The target is a type II toxin-antitoxin system mRNA interferase toxin of the RelE/StbE family, from Bacteria candidate phyla.

Target sequence: MHVLFSKTFTKTYKRLDQKIKKAFEIKLLIFIENEFDETLRNHSLQGKYDGVRSITITGDFRAHYVILLEESRTFVAIGTHSELYEK

Starting nanobody, numbered sequentially along the chain: DVQLVESGGGLVQAGGSLRLSCAASGFTFDSLFSYWGRQAPGKGREWVSGISGITGIKAYASSVKGRFTISRDNAKNTLYLQMNNLKPEDTALYYCVKAEFTDSDNPDLIQLRIYWGQGTQVTVSS

Co-folded model of the target and the binder:
Amino acid sequence: MHVLFSKTFTKTYKRLDQKIKKAFEIKLLIFIENEFDETLRNHSLQGKYDGVRSITITGDFRAHYVILLEESRTFVAIGTHSELYEK
Amino acid sequence: DVQLVESGGGLVQAGGSLRLSCAASGFTFDSLFSYWGRQAPGKGREWVSGISGITGIKAYASSVKGRFTISRDNAKNTLYLQMNNLKPEDTALYYCVKAEFTDSDNPDLIQLRIYWGQGTQVTVSS
């Protein structure tokens, strides 16, 4: 499994509080070992987010990723629930 | 090239202790984090404990918290897992994993490169 990060994700990530960065790092460890680990609350999104999957980082922070190729996962966004869905 | 070699496994009585080591060799890219996983016979893989490459922050699966301690010696490029109060359900192949960022073929993307050890067997008798 290949894990990739978009430019948009990277720019947002750099501005995050260190506590959130650390939480993401831990969830990424878990994700690499088991993509569907219970603690990730991994689920597909619907509607205008069709094709996007969400995992829980901490509190109301989520990370979004897409599967463009069978063996790859590309993280495309990270933020609070309101930041990700208020578009 | 990076190689990960685990050691310290073996047969131990319930309630006993073992210390696992994972030595990394060769030239490595920047490390993001390292962790221990395990696989019991006939079961899937389970994440056990991880440590951040830069901050040294540690995390544990709920099943091992309070009994296992992860640590790292950066000068020796070695990861450790101290396992105390071992139980028969801890019986598994234990393997270390190292992850780091690297450039991808697409300059708009960053790739996570993952290295896997072959593992060391831990068997806990009742």
């Amino acid at each position: 499994m290949h894990v990739l990060f978009s430019k948009t994700f990277t720019k947002t990530y750099k501005r995050l509080d260190q506590k959130i960065k650390k939480a993401f790092e831990i969830k990424l460890l878990i994700f690499i070992e088991n993509e569907f680990d219970e603690t990730l609350r991994n689920h597909s999104l619907q509607g205008k987010y069709d094709g996007v999957r969400s995992i829980t980082i901490t509190g109301d922070f989520r990370a979004h990723y897409v599967i463009l190729l069978e063996e790859s996962r590309t993280f495309v966004a990270i933020g609070t629930h309101s930041e990700l869905y208020e578009k | 090239d990076v190689q990960l070699v685990e050691s310290g496994g073996g047969l131990v009585q319930a309630g006993g202790s073992l210390r696992l080591s994972c030595a990394a060799s060769g030239f490595t890219f920047d490390s993001l984090f390292s962790y221990w996983g395990r696989q019991a016979p006939g079961k899937g893989r389970e994440w056990v404990s991880g440590i951040s490459g830069i901050t040294g922050i540690k995390a544990y699966a709920s099943s091992v918290k309070g009994r296992f301690t992860i640590s790292r010696d950066n000068a020796k490029n070695t990861l450790y897992l101290q396992m105390n109060n071992l139980k028969p359900e801890d019986t598994a192949l234990y393997y270390c994993v190292k992850a780091e960022f690297t450039d991808s073929d697409n300059p708009d993307l960053i790739q996570l490169r993952i290295y896997w050890g072959q593992g060391t067997q831990v068997t806990v008798s009742s």

All structures and binding outcomes here are computed, and none has been measured.

Problem: Does Thr55Ser, in CDR2, give the target a stronger partner than the starting nanobody?

Solution: Yes, the prediction is stronger, and this variant becomes the current lead. The starting design has no reliable pose, whereas the variant docks with Ser55 just grazing target Lys22. So faint a contact does not explain the gain.

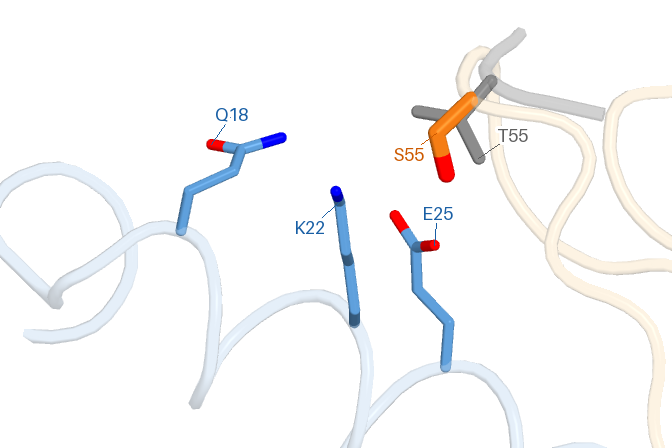
Thr55Ser is shown near target Gln18, Lys22 and Glu25, with the old side chain gray, the new one orange and target residues blue. Dashes in these pictures mark polar contacts in a single prediction; the description keeps to bonds found in a majority of the models.

Problem: Does Phe33Ser/Ile51Leu/Ser52Arg bind better or worse than the current lead?

Solution: Far worse, by prediction. In the lead, CDR1's Phe33 rests on target Glu25 and Leu29, while in CDR2 Ile51 brushes Leu29 and Ser52 lies against Glu25. The variant has no dependable pose. Losing a hydrophobic ring or crowding in an arginine could each be responsible.

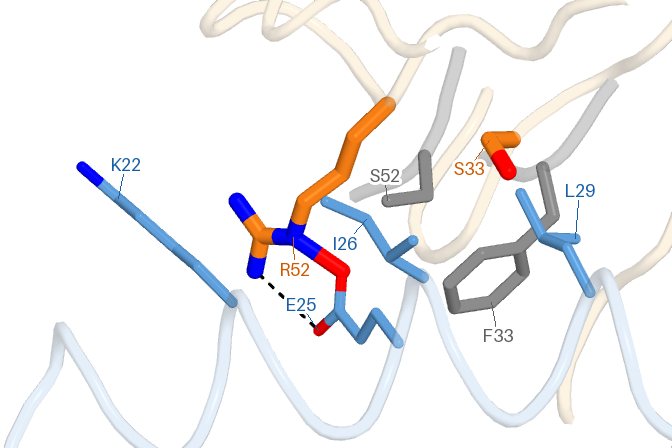
Ser52Arg and Phe33Ser are shown with target Lys22, Glu25, Ile26 and Leu29.

Problem: Is Leu32Tyr/Phe33Met deleterious to binding?

Solution: No, it is predicted to be highly advantageous, and it becomes the lead. Binder position 32 makes no steady contact before or after. Met33 keeps target Glu25 and Leu29 and also reaches Leu28, perhaps because a flexible chain fits this helix better than a ring. In CDR3, Phe101 gains target Leu28 and Ile110 gains Phe5, while Leu109 loses its packing on Ser6. Neither substitution is tested alone, so they share the credit.

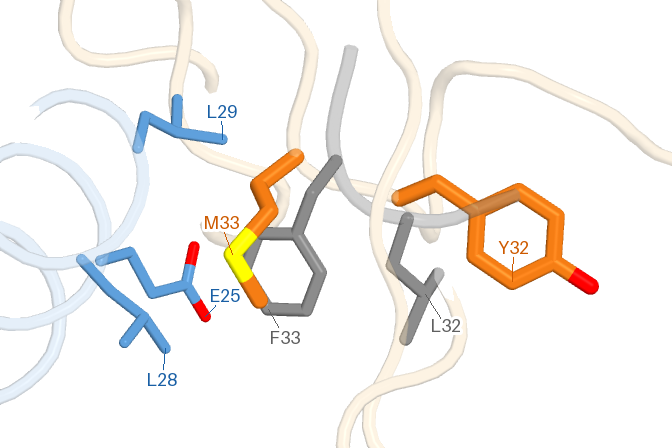
Phe33Met and Leu32Tyr are shown with target Glu25, Leu28 and Leu29.

Problem: Is Ser52Glu/Gln111Phe likely to hurt the interaction?

Solution: Yes, it is expected to hurt badly. Glu52 extends serine's contact with target Glu25 to Lys22 and Ile26, but brings two negative charges together. In CDR3, Gln111 only skims target Val3, Leu4 and Phe5, whereas Phe111 settles on His2 and Leu4. Repulsion plausibly outweighs the added packing.

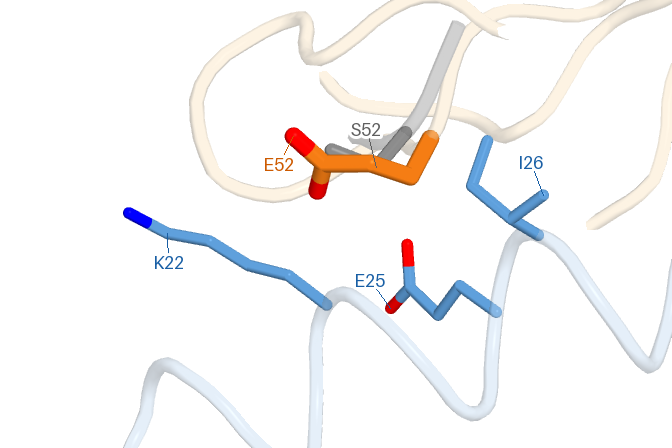
Ser52Glu is shown with target Lys22, Glu25 and Ile26.

Problem: Does Gly50Arg/Phe101Leu/Leu112Pro make a stronger partner than the lead?

Solution: No, a much weaker one is predicted, with no reliable pose. In the lead, Gly50 lies just within reach of target Ile26 and Leu29, and Phe101 covers Phe5 and Leu28. Binder Leu112 forms a backbone hydrogen bond with target Val3 and nestles against Val3, Leu28 and Ile32. Proline lacks the amide hydrogen used in strand pairing, though the bulky arginine or smaller leucine may also matter.

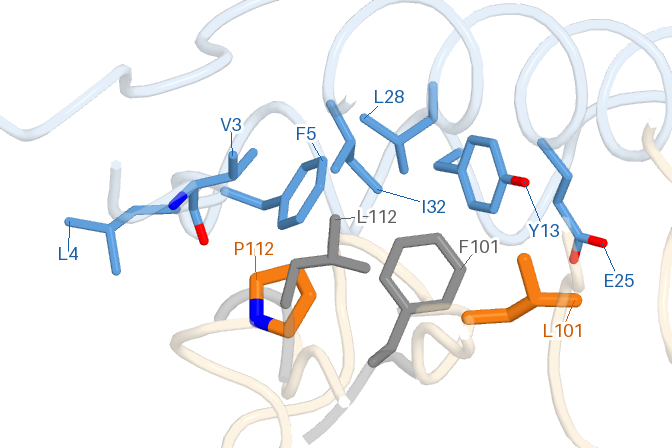
Phe101Leu and Leu112Pro are laid onto the earlier design's pose, near target Val3, Phe5, Leu28 and Ile32.

Problem: Does modelled binding rise or fall with Met33Pro/Ser34Ala?

Solution: It falls steeply. Pro33 retains target Glu25 and Leu29 but misses Leu28, and Ala34 grazes Leu29 as serine does. Binder Phe101 also loses target Leu28, and Ile110 loses its packing on Phe5. New contacts from binder Leu109, Gln111 and Leu112 to the target strand do not compensate, suggesting that covering Leu28 matters.

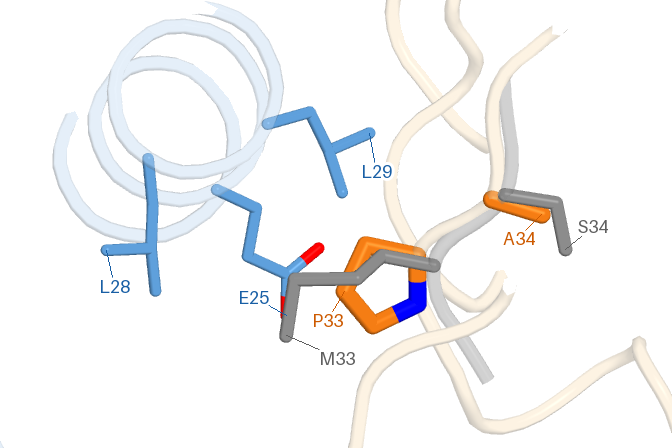
Met33Pro and Ser34Ala are shown with target Glu25, Leu28 and Leu29.

Problem: Is Leu109Glu/Ile114Phe, in CDR3, deleterious?

Solution: Yes, severely so in the prediction. Leu109 skims target Leu4, Phe5 and Ser6, while Glu109 skims only Phe5. Phe114 touches target Ile32 as isoleucine does, but the binder's framework Trp116 loses that contact. The larger ring may displace it, and a charge may sit poorly beside the hydrophobic strand.

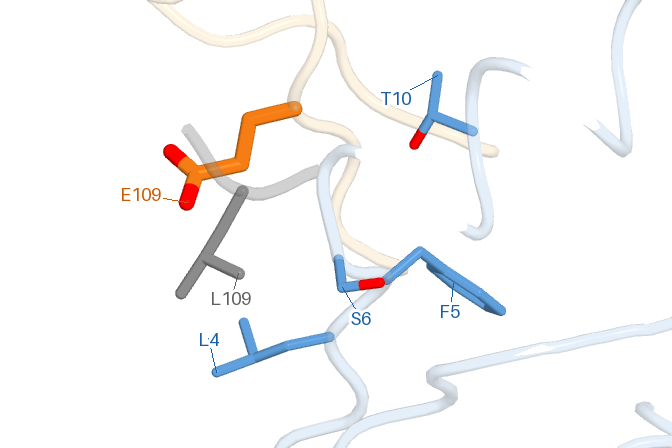
Leu109Glu is shown with target Leu4, Phe5, Ser6 and Thr10.

Problem: Is Ile57Val/Phe101Met/Ile114Met likely to hurt?

Solution: Yes, a large loss is predicted. Val57, in CDR2, keeps isoleucine's contact with target Lys22. Met101 holds target Phe5 but trades Leu28 for Tyr13. Met114 stays on target Ile32, yet binder Trp116 again loses it. Both replacements at 114 coincide with that loss, hinting that isoleucine's compact, branched shape suits the spot.

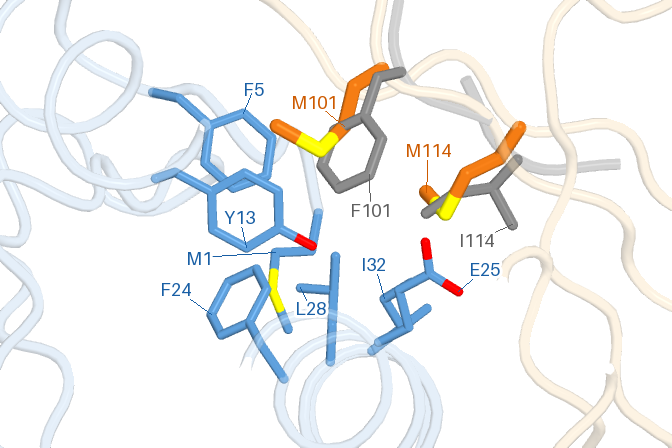
Phe101Met and Ile114Met are shown with target Phe5, Tyr13, Leu28 and Ile32.

Problem: Does Ala99Lys give the target a stronger partner?

Solution: No, the modelled partner is far weaker, and this substitution alone is responsible. Ala99, at the base of CDR3, only brushes target Ile32, yet lysine leaves no trustworthy pose. A long, charged chain probably cannot fit beside this hydrophobic patch.

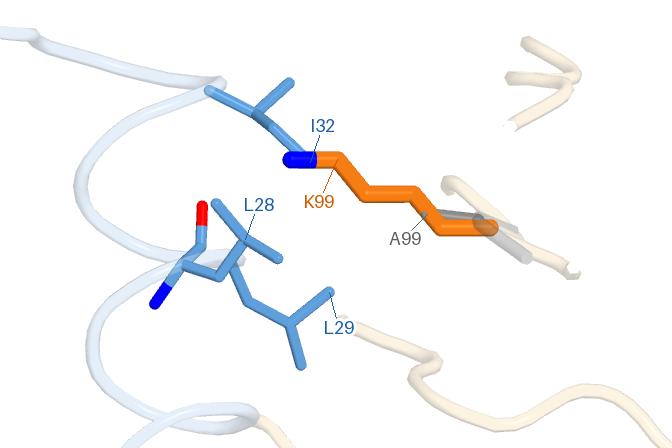
Ala99Lys is laid onto the earlier design's pose, near target Leu28, Leu29 and Ile32.

Problem: Does Ile110Leu bind better or worse than the lead?

Solution: Neither; the prediction is about the same, so the lead stays. Leu110 preserves the backbone hydrogen bond and packing with target Phe5 and adds Thr10. Binder Ser52, Phe101 and Leu112 gain target Lys22, Phe24 and Phe5, respectively, without evident benefit. Either aliphatic shape seems able to support the backbone pairing.

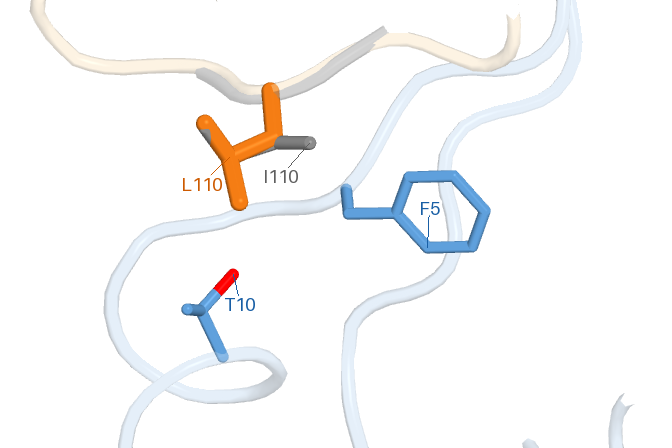
Ile110Leu is shown with target Phe5 and Thr10.

Problem: Is Ser34Ala/Ile57Ala/Gln111Glu deleterious?

Solution: No, it is predicted to be advantageous, and all three substitutions enter the lead. Ala34 still grazes target Leu29, Ala57 still meets Lys22, and Glu111 rests on Leu4 where glutamine only skims the strand. The binder's framework Trp47 now lies against target Leu29 and hydrogen-bonds to its backbone. Binder Leu112 gains target Phe5, while Tyr95 loses packing on target Glu33. A smaller residue at 57 may let the framework settle closer, but no variant isolates this.

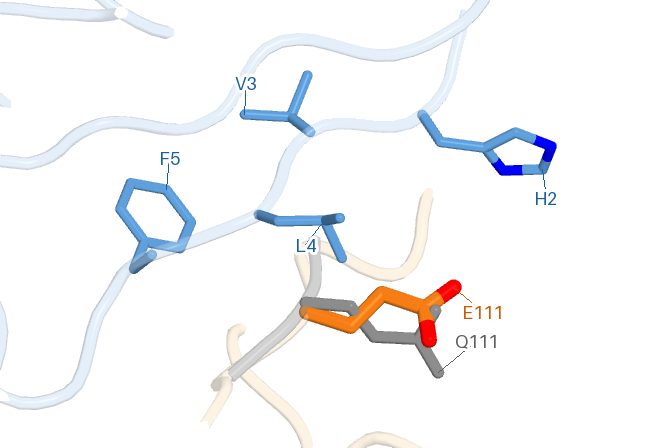
Gln111Glu is shown with target His2, Val3, Leu4 and Phe5.

Problem: Is Met33Trp/Ile54His/Asp108Tyr likely to hurt the interaction?

Solution: Yes, it is expected to hurt greatly, and no reliable pose remains. In the lead, Met33 covers target Glu25, Leu28 and Leu29, and CDR2's Ile54 lies across Lys21, Lys22 and Glu25. CDR3's Asp108 holds target Lys7 by a backbone hydrogen bond and a salt bridge. Tyrosine cannot supply that charge, and the other two rings may fit poorly against the helix.

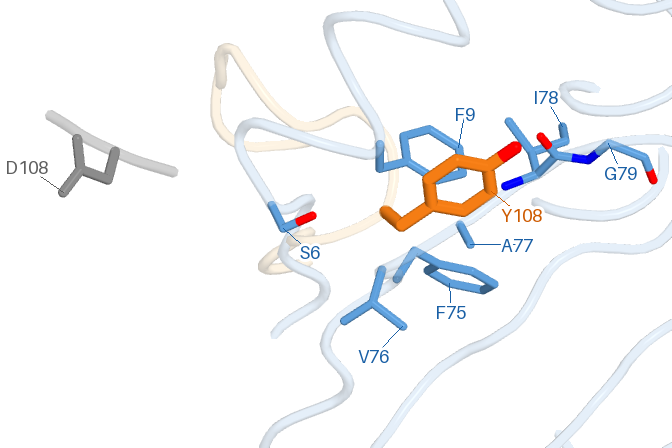
Asp108Tyr is laid onto the earlier design's pose, near target Ser6, Phe9 and Phe75 through Gly79.

Problem: Does Ile51Asn/Ala57Val/Glu111Tyr make a stronger partner?

Solution: No, it is predicted to be weaker. Asn51 brushes target Ile26 and Leu29 as isoleucine does, and Tyr111 stays on Leu4. Val57 adds target Ile26 to Lys22, and binder Ser52 also gains Ile26. However, binder Trp47 loses both its hydrogen bond and its packing with target Leu29, which may cost more than the new contacts repay.

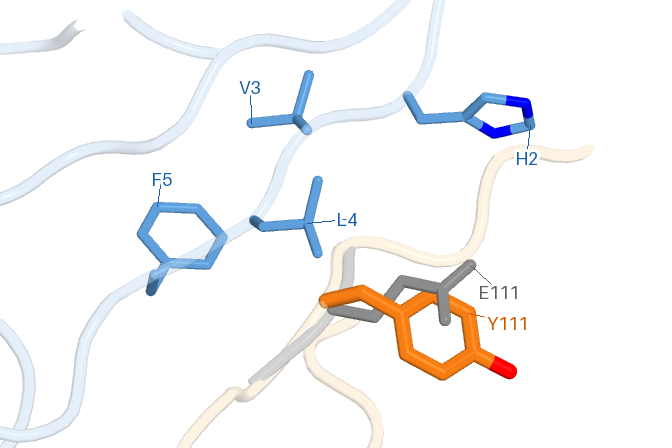
Glu111Tyr is shown with target His2, Val3, Leu4 and Phe5.

Problem: Does Tyr35Phe/Ile54Lys bind better or worse?

Solution: Worse, according to the model. Phe35, in CDR1, keeps tyrosine's packing on target Leu29, Ile32 and Glu33, but lacks the hydroxyl that bonds to Glu33. Lys54 gives up all of isoleucine's steady contacts, perhaps repelled by target Lys21 and Lys22. Binder Ser55 picks up target Lys22, but Trp47 again lets go of Leu29.

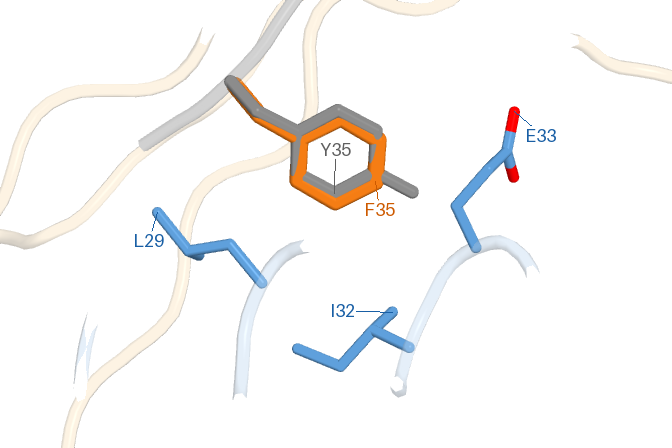
Tyr35Phe is shown with target Leu29, Ile32 and Glu33.

Problem: Is Gly53Ser/Ile110Val/Glu111Arg deleterious?

Solution: No, it is predicted to be roughly neutral, and the lead is unchanged. Ser53, in CDR2, keeps glycine's backbone hydrogen bond to target Glu25 and adds one from its side chain, while binder Ile54 loses Glu25. Val110 preserves the bond and packing with target Phe5. Arg111 rests on target Leu4 as glutamate does, suggesting that the sign of this charge matters little.

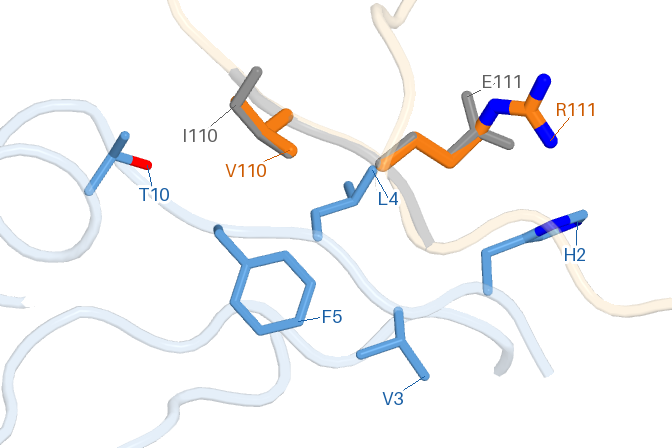
Ile110Val and Glu111Arg are shown with target Val3, Leu4, Phe5 and Thr10.

Problem: Is Ile51Phe/Ile54Arg/Leu112Lys likely to hurt?

Solution: Yes, the predicted damage is large. Phe51 grazes only target Leu29, and Arg54 leaves Lys21 and Lys22 and merely skims Glu25. Lys112 loses leucine's backbone bond to target Val3 and its packing on Val3, Phe5, Leu28 and Ile32. Binder Ser55 gains target Lys22, but Trp47 loses Leu29 and Phe101 loses Leu28. Charges at two sites held by hydrophobic side chains are the likely cause.

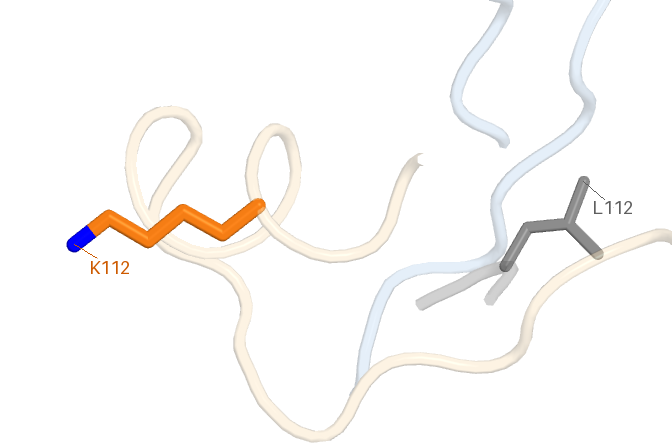
Leu112Lys is shown with the old binder laid onto the new pose, where no target residue is close enough to be drawn.

The best design comes from round 11 and carries Leu32Tyr/Phe33Met/Ser34Ala/Thr55Ser/Ile57Ala/Gln111Glu. It is predicted to bind far better than the start, with a confidently modelled interface.

Final sequence: DVQLVESGGGLVQAGGSLRLSCAASGFTFDSYMAYWGRQAPGKGREWVSGISGISGAKAYASSVKGRFTISRDNAKNTLYLQMNNLKPEDTALYYCVKAEFTDSDNPDLIELRIYWGQGTQVTVSS

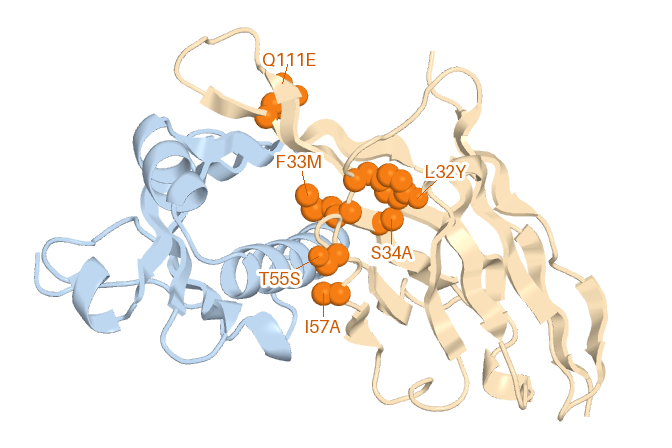
The whole final complex is shown with the target pale blue, the binder pale orange and side chains that differ from the start as orange spheres.

The predictions favor a binder that grips both the target's first strand and the helix running through Lys21 to Glu33. Along the strand, binder Leu112, Ile110 and Asp108 pair through their backbones with target Val3, Phe5 and Lys7. Position 108 supplies a negative charge, 110 accepts isoleucine, leucine or valine, and 111 appears to tolerate either charge.

Over target Phe5, Leu28, Leu29 and Ile32, the models favor well-fitted hydrophobic side chains: binder Met33, Phe101, Leu112, Ile114 and Trp116, with Trp47 also bonding to the backbone of target Leu29. Target Glu33 takes hydrogen bonds from binder Tyr35 and Tyr95 and a salt bridge from Arg45. Near target Lys21, Lys22, Glu25 and Ile26, the preference is for hydrophobic Ile54 amid small residues at binder positions 52, 53, 55, 57 and 59.

The clearest thing to avoid is lysine at binder position 99. Evidence from combined substitutions also weighs against long charged residues at 50, 52, 54 and 112, proline at 33 or 112, and changes that pull the binder off target Leu28, Leu29 or Ile32.